# Mutations in an antibody Fv designed against TraB

The target was the conjugal transfer protein TraB from Actinomycetes.

Target sequence: MSSDLVPRPAAAAPAPADGDNRYKAVQNKLRRLGTAMDDATLELESLRRSMQANATRTENVARDIENAGLDGTFVEVTNLVSVALGGAAVQVRRLYDAAQETADLTHETTSTHSQLYGALDDIRSGRREKTPRPGFFNR

Starting Fv, numbered sequentially along each chain: VH: QVQLVQSGAEVKKPGASVKVSCKASGYTFITYYMHWVRQAPGQGLEWMGRIMPYDGDTKYAPRLQDRVTMTRDTSTSTVYMELSSLRSEDTAVYYCARLNSTPRAYWGQGTTVTVSS VL: DVVMTQSPLSLPVTLGQPASISCKSSQSLLDYKYTNYLNWFQQRPGQSPRRLIYWGDERASGVPDRFSGSGSGTDFTLKISRVEAEDVGVYYCMQDLDDRLTFGQGTRLEIK

Predicted complex (target, then binder):
Amino acid sequence: MSSDLVPRPAAAAPAPADGDNRYKAVQNKLRRLGTAMDDATLELESLRRSMQANATRTENVARDIENAGLDGTFVEVTNLVSVALGGAAVQVRRLYDAAQETADLTHETTSTHSQLYGALDDIRSGRREKTPRPGFFNR
Amino acid sequence: QVQLVQSGAEVKKPGASVKVSCKASGYTFITYYMHWVRQAPGQGLEWMGRIMPYDGDTKYAPRLQDRVTMTRDTSTSTVYMELSSLRSEDTAVYYCARLNSTPRAYWGQGTTVTVSS
Amino acid sequence: DVVMTQSPLSLPVTLGQPASISCKSSQSLLDYKYTNYLNWFQQRPGQSPRRLIYWGDERASGVPDRFSGSGSGTDFTLKISRVEAEDVGVYYCMQDLDDRLTFGQGTRLEIK
Repeated sequence: MSSDLVPRPAAAAPAPADGDNRYKAVQNKLRRLGTAMDDATLELESLRRSMQANATRTENVARDIENAGLDGTFVEVTNLVSVALGGAAVQVRRLYDAAQETADLTHETTSTHSQLYGALDDIRSGRREKTPRPGFFNR
Repeated sequence: QVQLVQSGAEVKKPGASVKVSCKASGYTFITYYMHWVRQAPGQGLEWMGRIMPYDGDTKYAPRLQDRVTMTRDTSTSTVYMELSSLRSEDTAVYYCARLNSTPRAYWGQGTTVTVSS
Repeated sequence: DVVMTQSPLSLPVTLGQPASISCKSSQSLLDYKYTNYLNWFQQRPGQSPRRLIYWGDERASGVPDRFSGSGSGTDFTLKISRVEAEDVGVYYCMQDLDDRLTFGQGTRLEIK
């Protein structure tokens, strides 16, 4: 169970280091998730390109079979394979669109966490400014 | 915040070349296709091509294929579009854009290129 | 290439009234019966375009619910339920079925 609790001053004098470590741990996990989604996006795009290329090659084979005067059943089956490969490429594209959206959301979350926690970290580690602390720490 | 910031306006003579830059920030530059779209005065949007920054793979609109080159510099997160053998018809605003099929699309501010004869 | 044809090209509308823009593609944008790769963009005077609709009928982030998309395959419609002054601009459909994007000619929306 991850804790949202605001670190307390008593244990918190040394706990500023603990709260700092927790902040960095969350930042690191978010960055790792973002990196993993970026890697997945690149792998999905590579797969999509490969499937599309294979669909094109299969289409060319079907044309070659037809031009050679071979049985039309072979042409039909080969075209069905080409269509299936093209369809698979499109499904992979939908997956990489989703991975890209997840990466966008992760980067926004990372930025929001930094803005929110950074302000609290400034208050905790130095002089308080004019605003009350938000009711959240960190608890 | 995703931002696409383009280089400034250019005035060129026919026959010259222009190279427009687009600096990306606020996201992982290499994982998204970058598109270039132009718009002549009073006209619609025309897709010019796109580049994948990870490997530099490009695809161009057939009408422009002989004259357009897109490159990138991953160390500066910048995409470049170069259009050669300029004509007066190339007078337009040139946009870079991230146009993935998601809820978000991002466009640069546009770069005006004027080709005066 | 996939040809995108919009109608009307000019659309004067009275404030508060609905508006409707049609877009037709030269080939189906419905991929595998699941996803229509059709987008709508709005370009206000002097600004870069912004996405309104993706996948034929999904509103983009921050787009008011008075904008809606409908249609499938080759025939698509953008509707604005009540036109506001800020809606003045040019509207484009765009297909992204494959790596090559194409735009419609644009529909200029003006207030009468």

All structures and effects described here were computed predictions, and none was confirmed by experiment.

## Round 1

Heavy-chain Y33R was combined with light-chain Y37K, and computed binding went down sharply. Heavy-chain Tyr33 had hydrogen-bonded to target Glu45 and Arg49, while light-chain Tyr37 had rested against target Arg93. The mutant could not be placed reliably on the target. Each mutation put a positive charge near a target arginine, so repulsion was a plausible cause, as was the loss of aromatic packing. The starting design remained the running best.

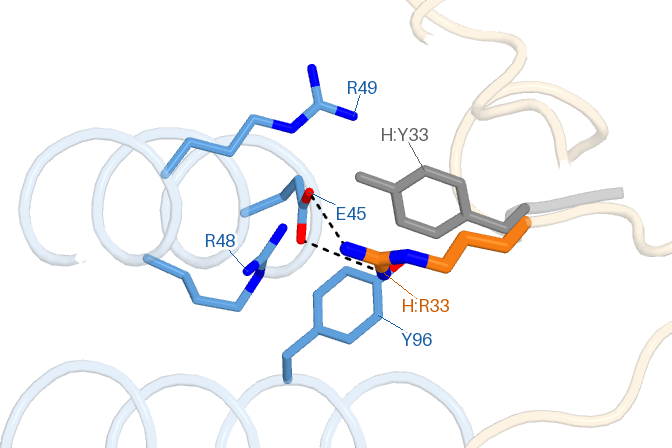
Heavy-chain Y33R is shown with the old side chain in gray, the new one in orange, and target Glu45, Arg48, Arg49 and Tyr96 in blue. The close-ups each come from a single predicted structure, whose polar contacts are dashed; some don't hold up in repeat predictions, and the text doesn't count them.

## Round 2

Heavy-chain I30T, Y54H and P103R, with light-chain Y37F, left computed binding about the same and were not kept. Heavy-chain Arg103 added a salt bridge to target Glu101, against which the proline had only packed. The other replacements preserved their contacts with target Leu42 or Arg93, but the backbone of light-chain Leu97 lost its hydrogen bond to Arg93. The gain and the loss may have offset each other.

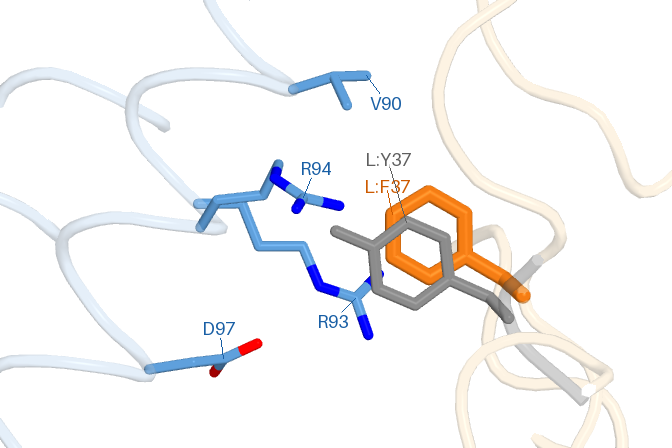
Light-chain Y37F is shown with target Val90, Arg93, Arg94 and Asp97.

## Round 3

A variant carrying heavy-chain M52R and light-chain T35D was predicted to bind worse than the starting design and was dropped. Heavy-chain Met52 had grazed target Glu45 and Arg49, and light-chain Thr35 had hydrogen-bonded to target Arg94. The new complex was too uncertain for contacts to be assigned. Target Arg49 may have repelled the introduced arginine, although the effects of the two mutations could not be separated.

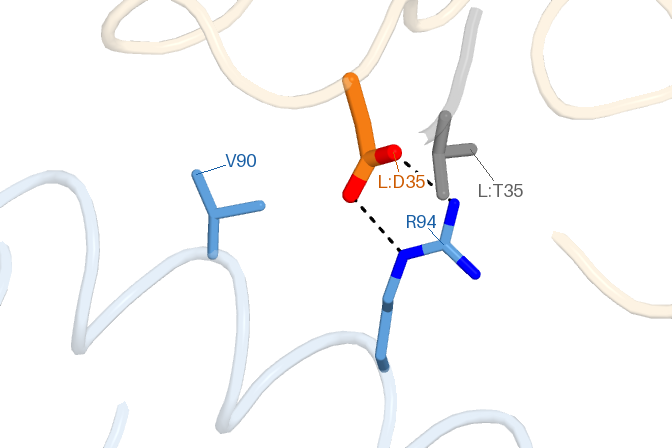
Light-chain T35D is shown beside target Val90 and Arg94.

## Round 4

Heavy-chain M52F, made alone in CDR-H2, was expected to enhance affinity and gave a new running best. Whereas methionine had made only glancing contact, phenylalanine packed against target Leu42 and Glu45. Heavy-chain Asn100 also gained contact with target Gln100, and light-chain Tyr32 with target Val90, though light-chain Asp99 lost its salt bridge to target Arg48. The broad, rigid ring probably covered this part of the helix better than the flexible methionine.

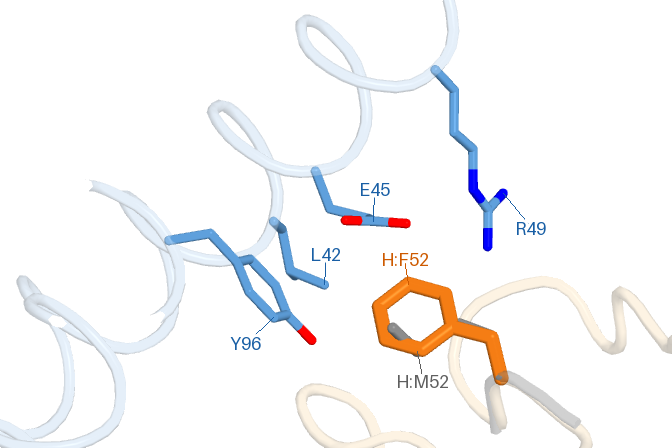
Heavy-chain M52F is shown with target Leu42, Glu45, Arg49 and Tyr96.

## Round 5

With heavy-chain G26L, D55E and S101G and light-chain Y34Q, computed binding went down, so the round 4 design was retained. Heavy-chain Glu55 kept the salt bridge to target Arg49, but neighbouring heavy-chain Asp57 lost its own, suggesting that the longer acid disturbed their arrangement. Light-chain Gln34 hydrogen-bonded to target Gln91 but gave up the tyrosine's packing on Val90. Heavy-chain positions 26 and 101 stayed peripheral, and a new salt bridge from heavy-chain Arg104 to target Asp104 apparently did not compensate.

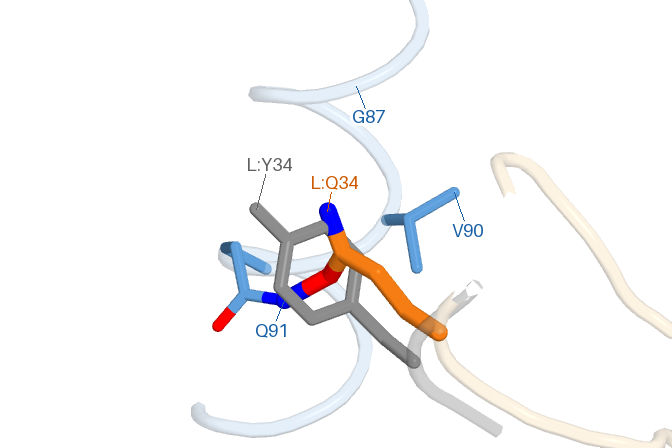
Light-chain Y34Q is shown near target Gly87, Val90 and Gln91.

## Round 6

Pairing heavy-chain Y33W with light-chain D96N made no clear difference to predicted affinity, and the running best stood. The tryptophan kept the hydrogen bond to target Glu45 and lay against Arg49, to which tyrosine had hydrogen-bonded. The asparagine lost the salt bridge to target Arg93 while retaining the backbone hydrogen bond. Among other shifts, heavy-chain Arg50 approached the like-charged target Arg48. Either mutation could have masked an effect of the other.

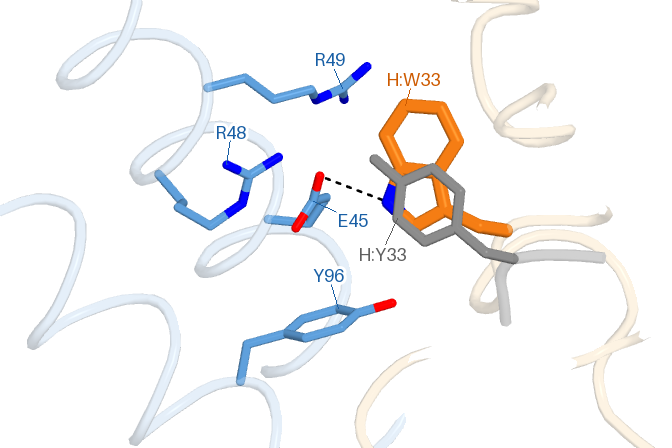
Heavy-chain Y33W is shown with target Glu45, Arg48, Arg49 and Tyr96.

## Round 7

Heavy-chain Y54L and light-chain Y34R together were expected to reduce affinity and were discarded. Heavy-chain Leu54 scarcely reached target Leu42, against which the tyrosine had packed. Light-chain Arg34 found no stable partner, whereas its predecessor had covered target Val90 and Gln91. Both sites thus lost an aromatic ring and its packing, which probably contributed to the decline.

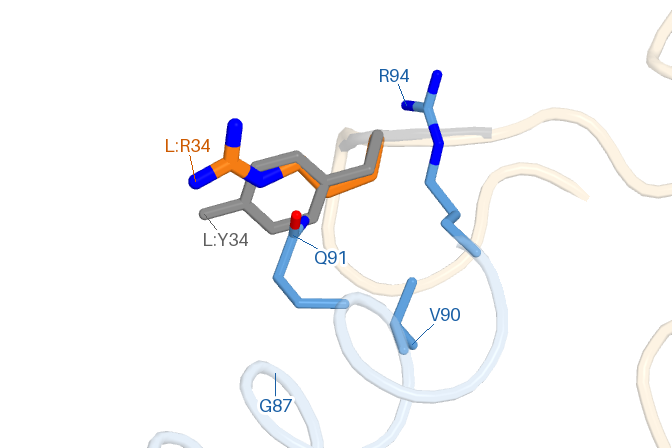
Light-chain Y34R is shown with target Gly87, Val90, Gln91 and Arg94.

## Round 8

After heavy-chain T102K and light-chain W55H, computed binding was essentially unchanged, and neither was carried forward. Both original residues had only brushed the target, as light-chain His55 still did at Arg94. Heavy-chain Lys102 formed no salt bridge with the nearby target acids and instead lay close to the positive target Arg93. A new hydrogen bond from heavy-chain Ser101 to target Asp104 may have balanced that repulsion.

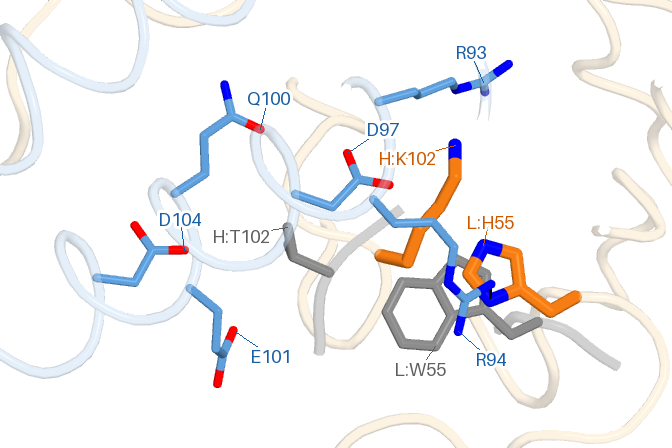
Heavy-chain T102K and light-chain W55H are shown with target Arg93, Arg94, Asp97, Gln100, Glu101 and Asp104.

## Round 9

With the adjacent heavy-chain mutations Y32H and Y33W in CDR-H1, the Fv was predicted to bind better and became the running best. His32 kept the packing on target Gln100 and the hydrogen bond to Asp104, but no longer bonded to the Gln100 backbone or packed on Asp104. Trp33 preserved the interactions with target Glu45 and lost the hydrogen bond to Arg49.

These changes were mostly losses and did not explain the gain. Y33W had also been part of the neutral pair in round 6, but neither round tested it alone, so the credit belonged to the combination.

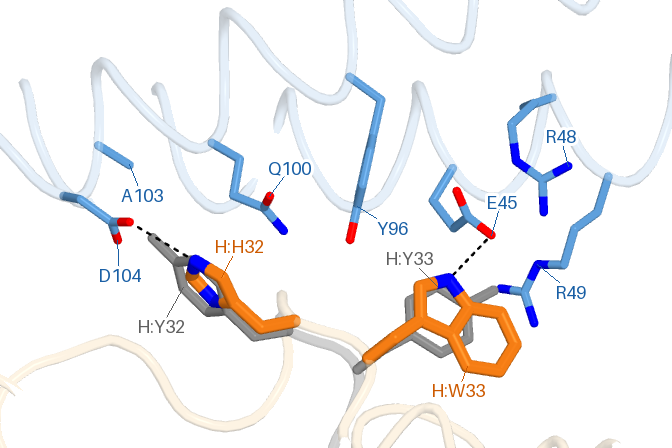
Heavy-chain Y33W and Y32H are shown with target Glu45, Arg48, Arg49, Tyr96, Gln100, Ala103 and Asp104.

## Round 10

Heavy-chain H32Y and W33Y were introduced with light-chain K33N and Y37F, and computed binding went down. The restored tyrosines recovered their hydrogen bonds to target Arg49 and the Gln100 backbone. Light-chain Phe37 packed on target Val90 as well as Arg93, and light-chain position 33 remained without a steady contact. The contacts again offered no explanation, but the result was consistent with a preference for heavy-chain His32 and Trp33, which stayed in the running best.

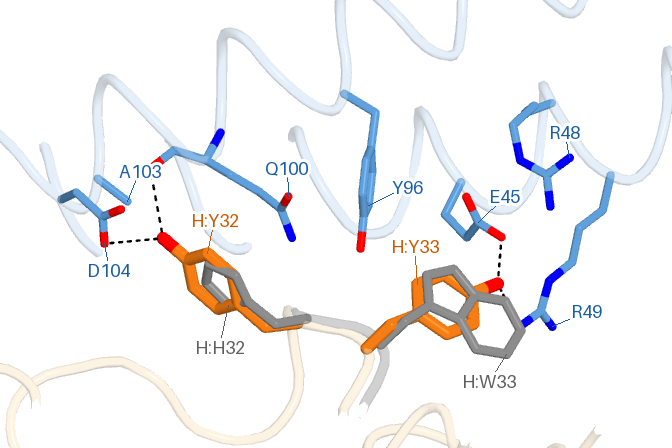
Heavy-chain W33Y and H32Y are shown with target Glu45, Arg48, Arg49, Tyr96, Gln100, Ala103 and Asp104.

## Round 11

Heavy-chain Y54H and T102G, combined with light-chain K33E and D96N, were expected to enhance affinity, and all four entered the running best. Heavy-chain His54 kept a ring against target Leu42. In CDR-H3, Gly102 gave up the threonine's marginal contacts, and adjacent Ser101 gained a hydrogen bond to target Asp97, perhaps because glycine let the loop adjust.

Light-chain Asn96 again held target Arg93 through its backbone without the salt bridge, and light-chain Glu33, like the lysine before it, had no persistent partner. No single mutation could be credited.

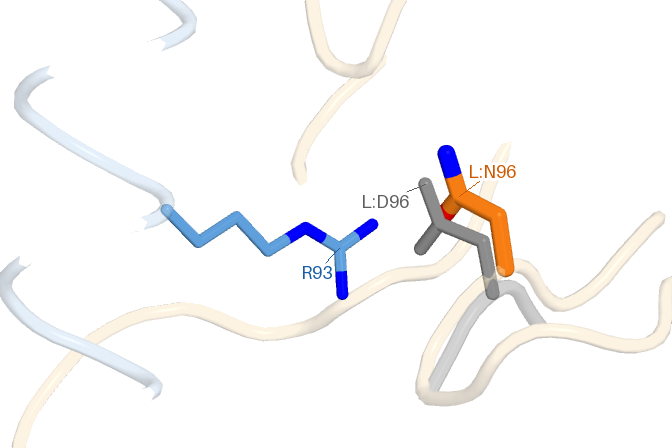
Light-chain D96N is shown beside target Arg93.

## Round 12

When heavy-chain T31S and light-chain Y37F were added, the Fv was predicted to bind far worse, and both were rejected. Heavy-chain Thr31 had nestled against target Asp38, Thr41 and Leu42 while its backbone bonded to Tyr96 and Gln100. Serine lost the Asp38 and Gln100 contacts. Hydrogen bonds from heavy-chain Thr28 to target His107 and from heavy-chain His32 to target Asp104 also disappeared. Since light-chain Phe37 still packed on target Arg93, the contacts pointed toward the missing threonine methyl group, which may have helped to seat CDR-H1.

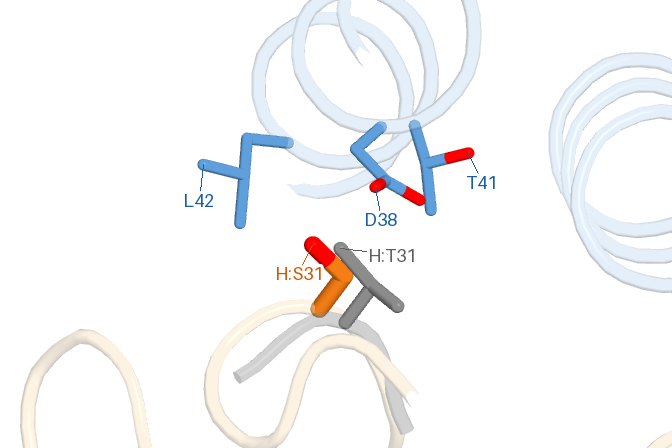
Heavy-chain T31S is shown with target Asp38, Thr41 and Leu42.

## Round 13

Heavy-chain T31Y, H54V and R104D, with light-chain T35E, sent computed binding steeply down and were not adopted. No dependable binding geometry emerged, so only the former contacts could be interpreted. Heavy-chain Arg104 had formed salt bridges with target Glu101, Asp104 and Glu108, an acidic patch likely to repel aspartate. Tyrosine may also have been too large for the heavy-chain Thr31 site. The other mutations put the packing on target Leu42 and the hydrogen bond to target Arg94 at risk.

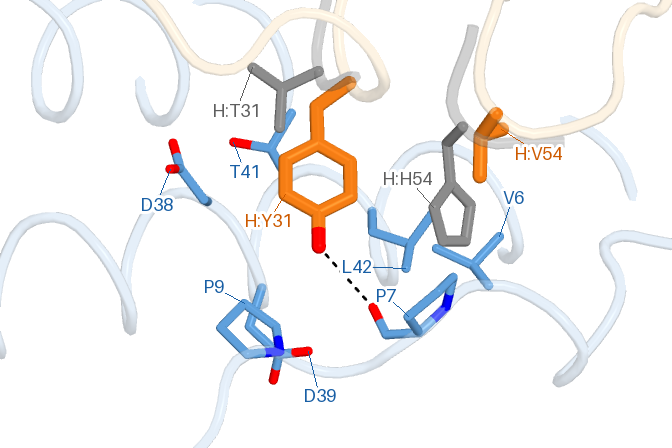
Heavy-chain T31Y and H54V are shown with target Val6, Pro7, Pro9, Asp38, Asp39, Thr41 and Leu42.

## Round 14

The combination of heavy-chain I30T, T31S and W33Y with light-chain D31H was expected to reduce affinity greatly, leaving the running best in place. Heavy-chain Ser31 kept its packing this time but again lost the backbone bond to target Gln100. As in round 12, heavy-chain Thr28 and His32 lost their hydrogen bonds to target His107 and Asp104, respectively.

Heavy-chain Tyr33 exchanged packing on target Arg49 for a hydrogen bond, and contacts at the other mutated sites were unchanged. The recurrence of the CDR-H1 losses without light-chain Y37F strengthened the suspicion of T31S.

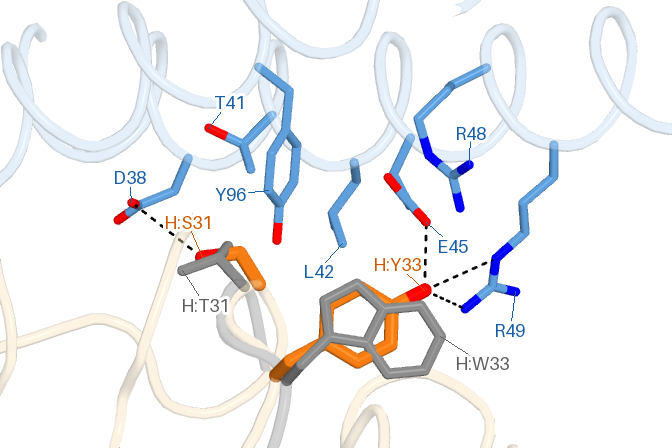
Heavy-chain T31S and W33Y are shown with target Asp38, Thr41, Leu42, Glu45, Arg48, Arg49 and Tyr96.

## Round 15

Heavy-chain T28H with light-chain N96E gave a variant that was predicted to bind worse and was set aside. The histidine still touched target Asp38 but lacked the threonine's hydrogen bonds to Asp38 and His107. Target Asp104 also lost its bonds to heavy-chain His32 and Arg104. Light-chain Glu96 restored a salt bridge to target Arg93, while heavy-chain Ser101 lost its hydrogen bond to that arginine. The added charge pair apparently could not make up for these losses.

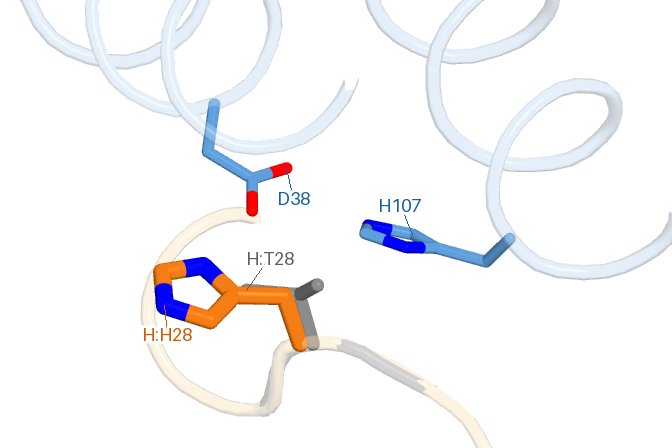
Heavy-chain T28H is shown beside target Asp38 and His107.

## Round 16

Heavy-chain T31S and H54R were tested with light-chain Y37F and R59L, and computed binding went down by a wide margin. Heavy-chain Ser31 retained its backbone bonds but lost contact with target Asp38, and target Asp104 again lost its bonds to heavy-chain His32 and Arg104. Heavy-chain Arg54 still packed on target Leu42, light-chain Phe37 lay against target Val90 and Arg93, and light-chain position 59 made no lasting contact.

None of the mutations was kept. Every variant containing T31S had now fared far worse, although that mutation was never isolated.

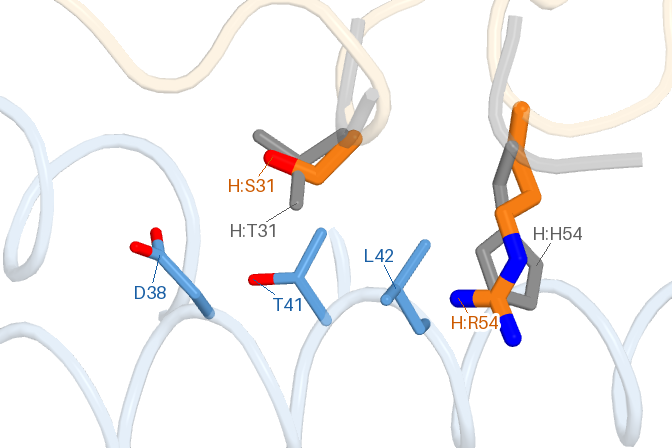
Heavy-chain T31S and H54R are shown with target Asp38, Thr41 and Leu42.

## Round 17

The single light-chain mutation D31E in CDR-L1 had no appreciable effect on predicted affinity and was not retained. Glutamate rested against target Val90 just as aspartate had. With the charge conserved and no salt bridge to disturb, the site appeared indifferent to an extra methylene group.

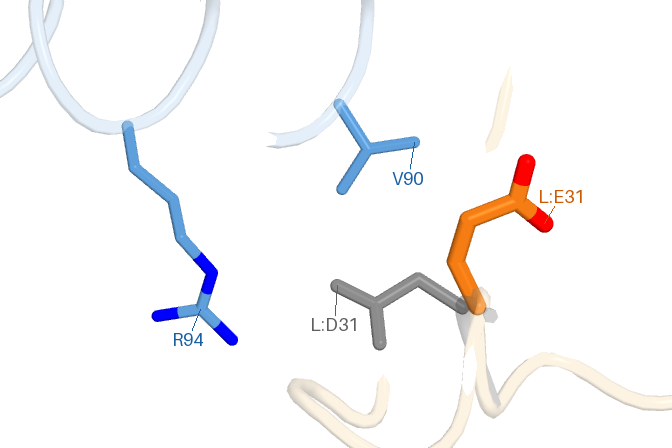
Light-chain D31E is shown near target Val90 and Arg94.

## Final design and the preferences of TraB

The best design overall came from round 11 and was predicted to bind far better than the starting Fv, with a confidently modelled interface. It carried heavy-chain Y32H, Y33W, M52F, Y54H and T102G, and light-chain K33E and D96N.

Final Fv: VH: QVQLVQSGAEVKKPGASVKVSCKASGYTFITHWMHWVRQAPGQGLEWMGRIFPHDGDTKYAPRLQDRVTMTRDTSTSTVYMELSSLRSEDTAVYYCARLNSGPRAYWGQGTTVTVSS VL: DVVMTQSPLSLPVTLGQPASISCKSSQSLLDYEYTNYLNWFQQRPGQSPRRLIYWGDERASGVPDRFSGSGSGTDFTLKISRVEAEDVGVYYCMQNLDDRLTFGQGTRLEIK

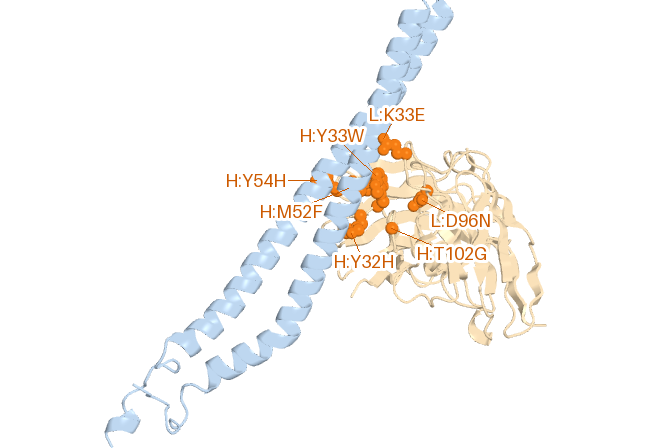
The whole final complex is shown with the target in pale blue, the Fv in pale orange, and side chains that differ from the start as orange spheres.

Against the target helix spanning Asp38 to Arg49, the predictions favored threonines at heavy-chain positions 28 and 31 and aromatic rings at heavy-chain positions 33, 52 and 54. Heavy-chain Phe52, covering target Leu42 and Glu45, was the only improvement traced to a single mutation. Heavy-chain His32 and Trp33 were favored as a pair, hydrogen-bonding to target Asp104 and Glu45, respectively.

The favored designs also matched the target's charged patches, with heavy-chain Asp55 and Asp57 at target Arg49, heavy-chain Arg98 and Arg104 at the acids around target Asp104, and light-chain Asp99 at target Arg48 in the final model. Light-chain Tyr32 and Tyr37 supplied packing around target Val90 and Arg93, and light-chain Thr35 bonded to target Arg94. The backbones of light-chain residues 96 and 97 held target Arg93 without needing an acid at position 96.

The predictions disfavored combinations that shrank or enlarged heavy-chain Thr31, replaced heavy-chain Thr28 with histidine, put arginine at heavy-chain position 33 or 52, removed the ring at heavy-chain position 54, or reversed the charge of heavy-chain Arg104. Overall, they favored close aromatic packing and a well-seated CDR-H1 more consistently than additional salt bridges.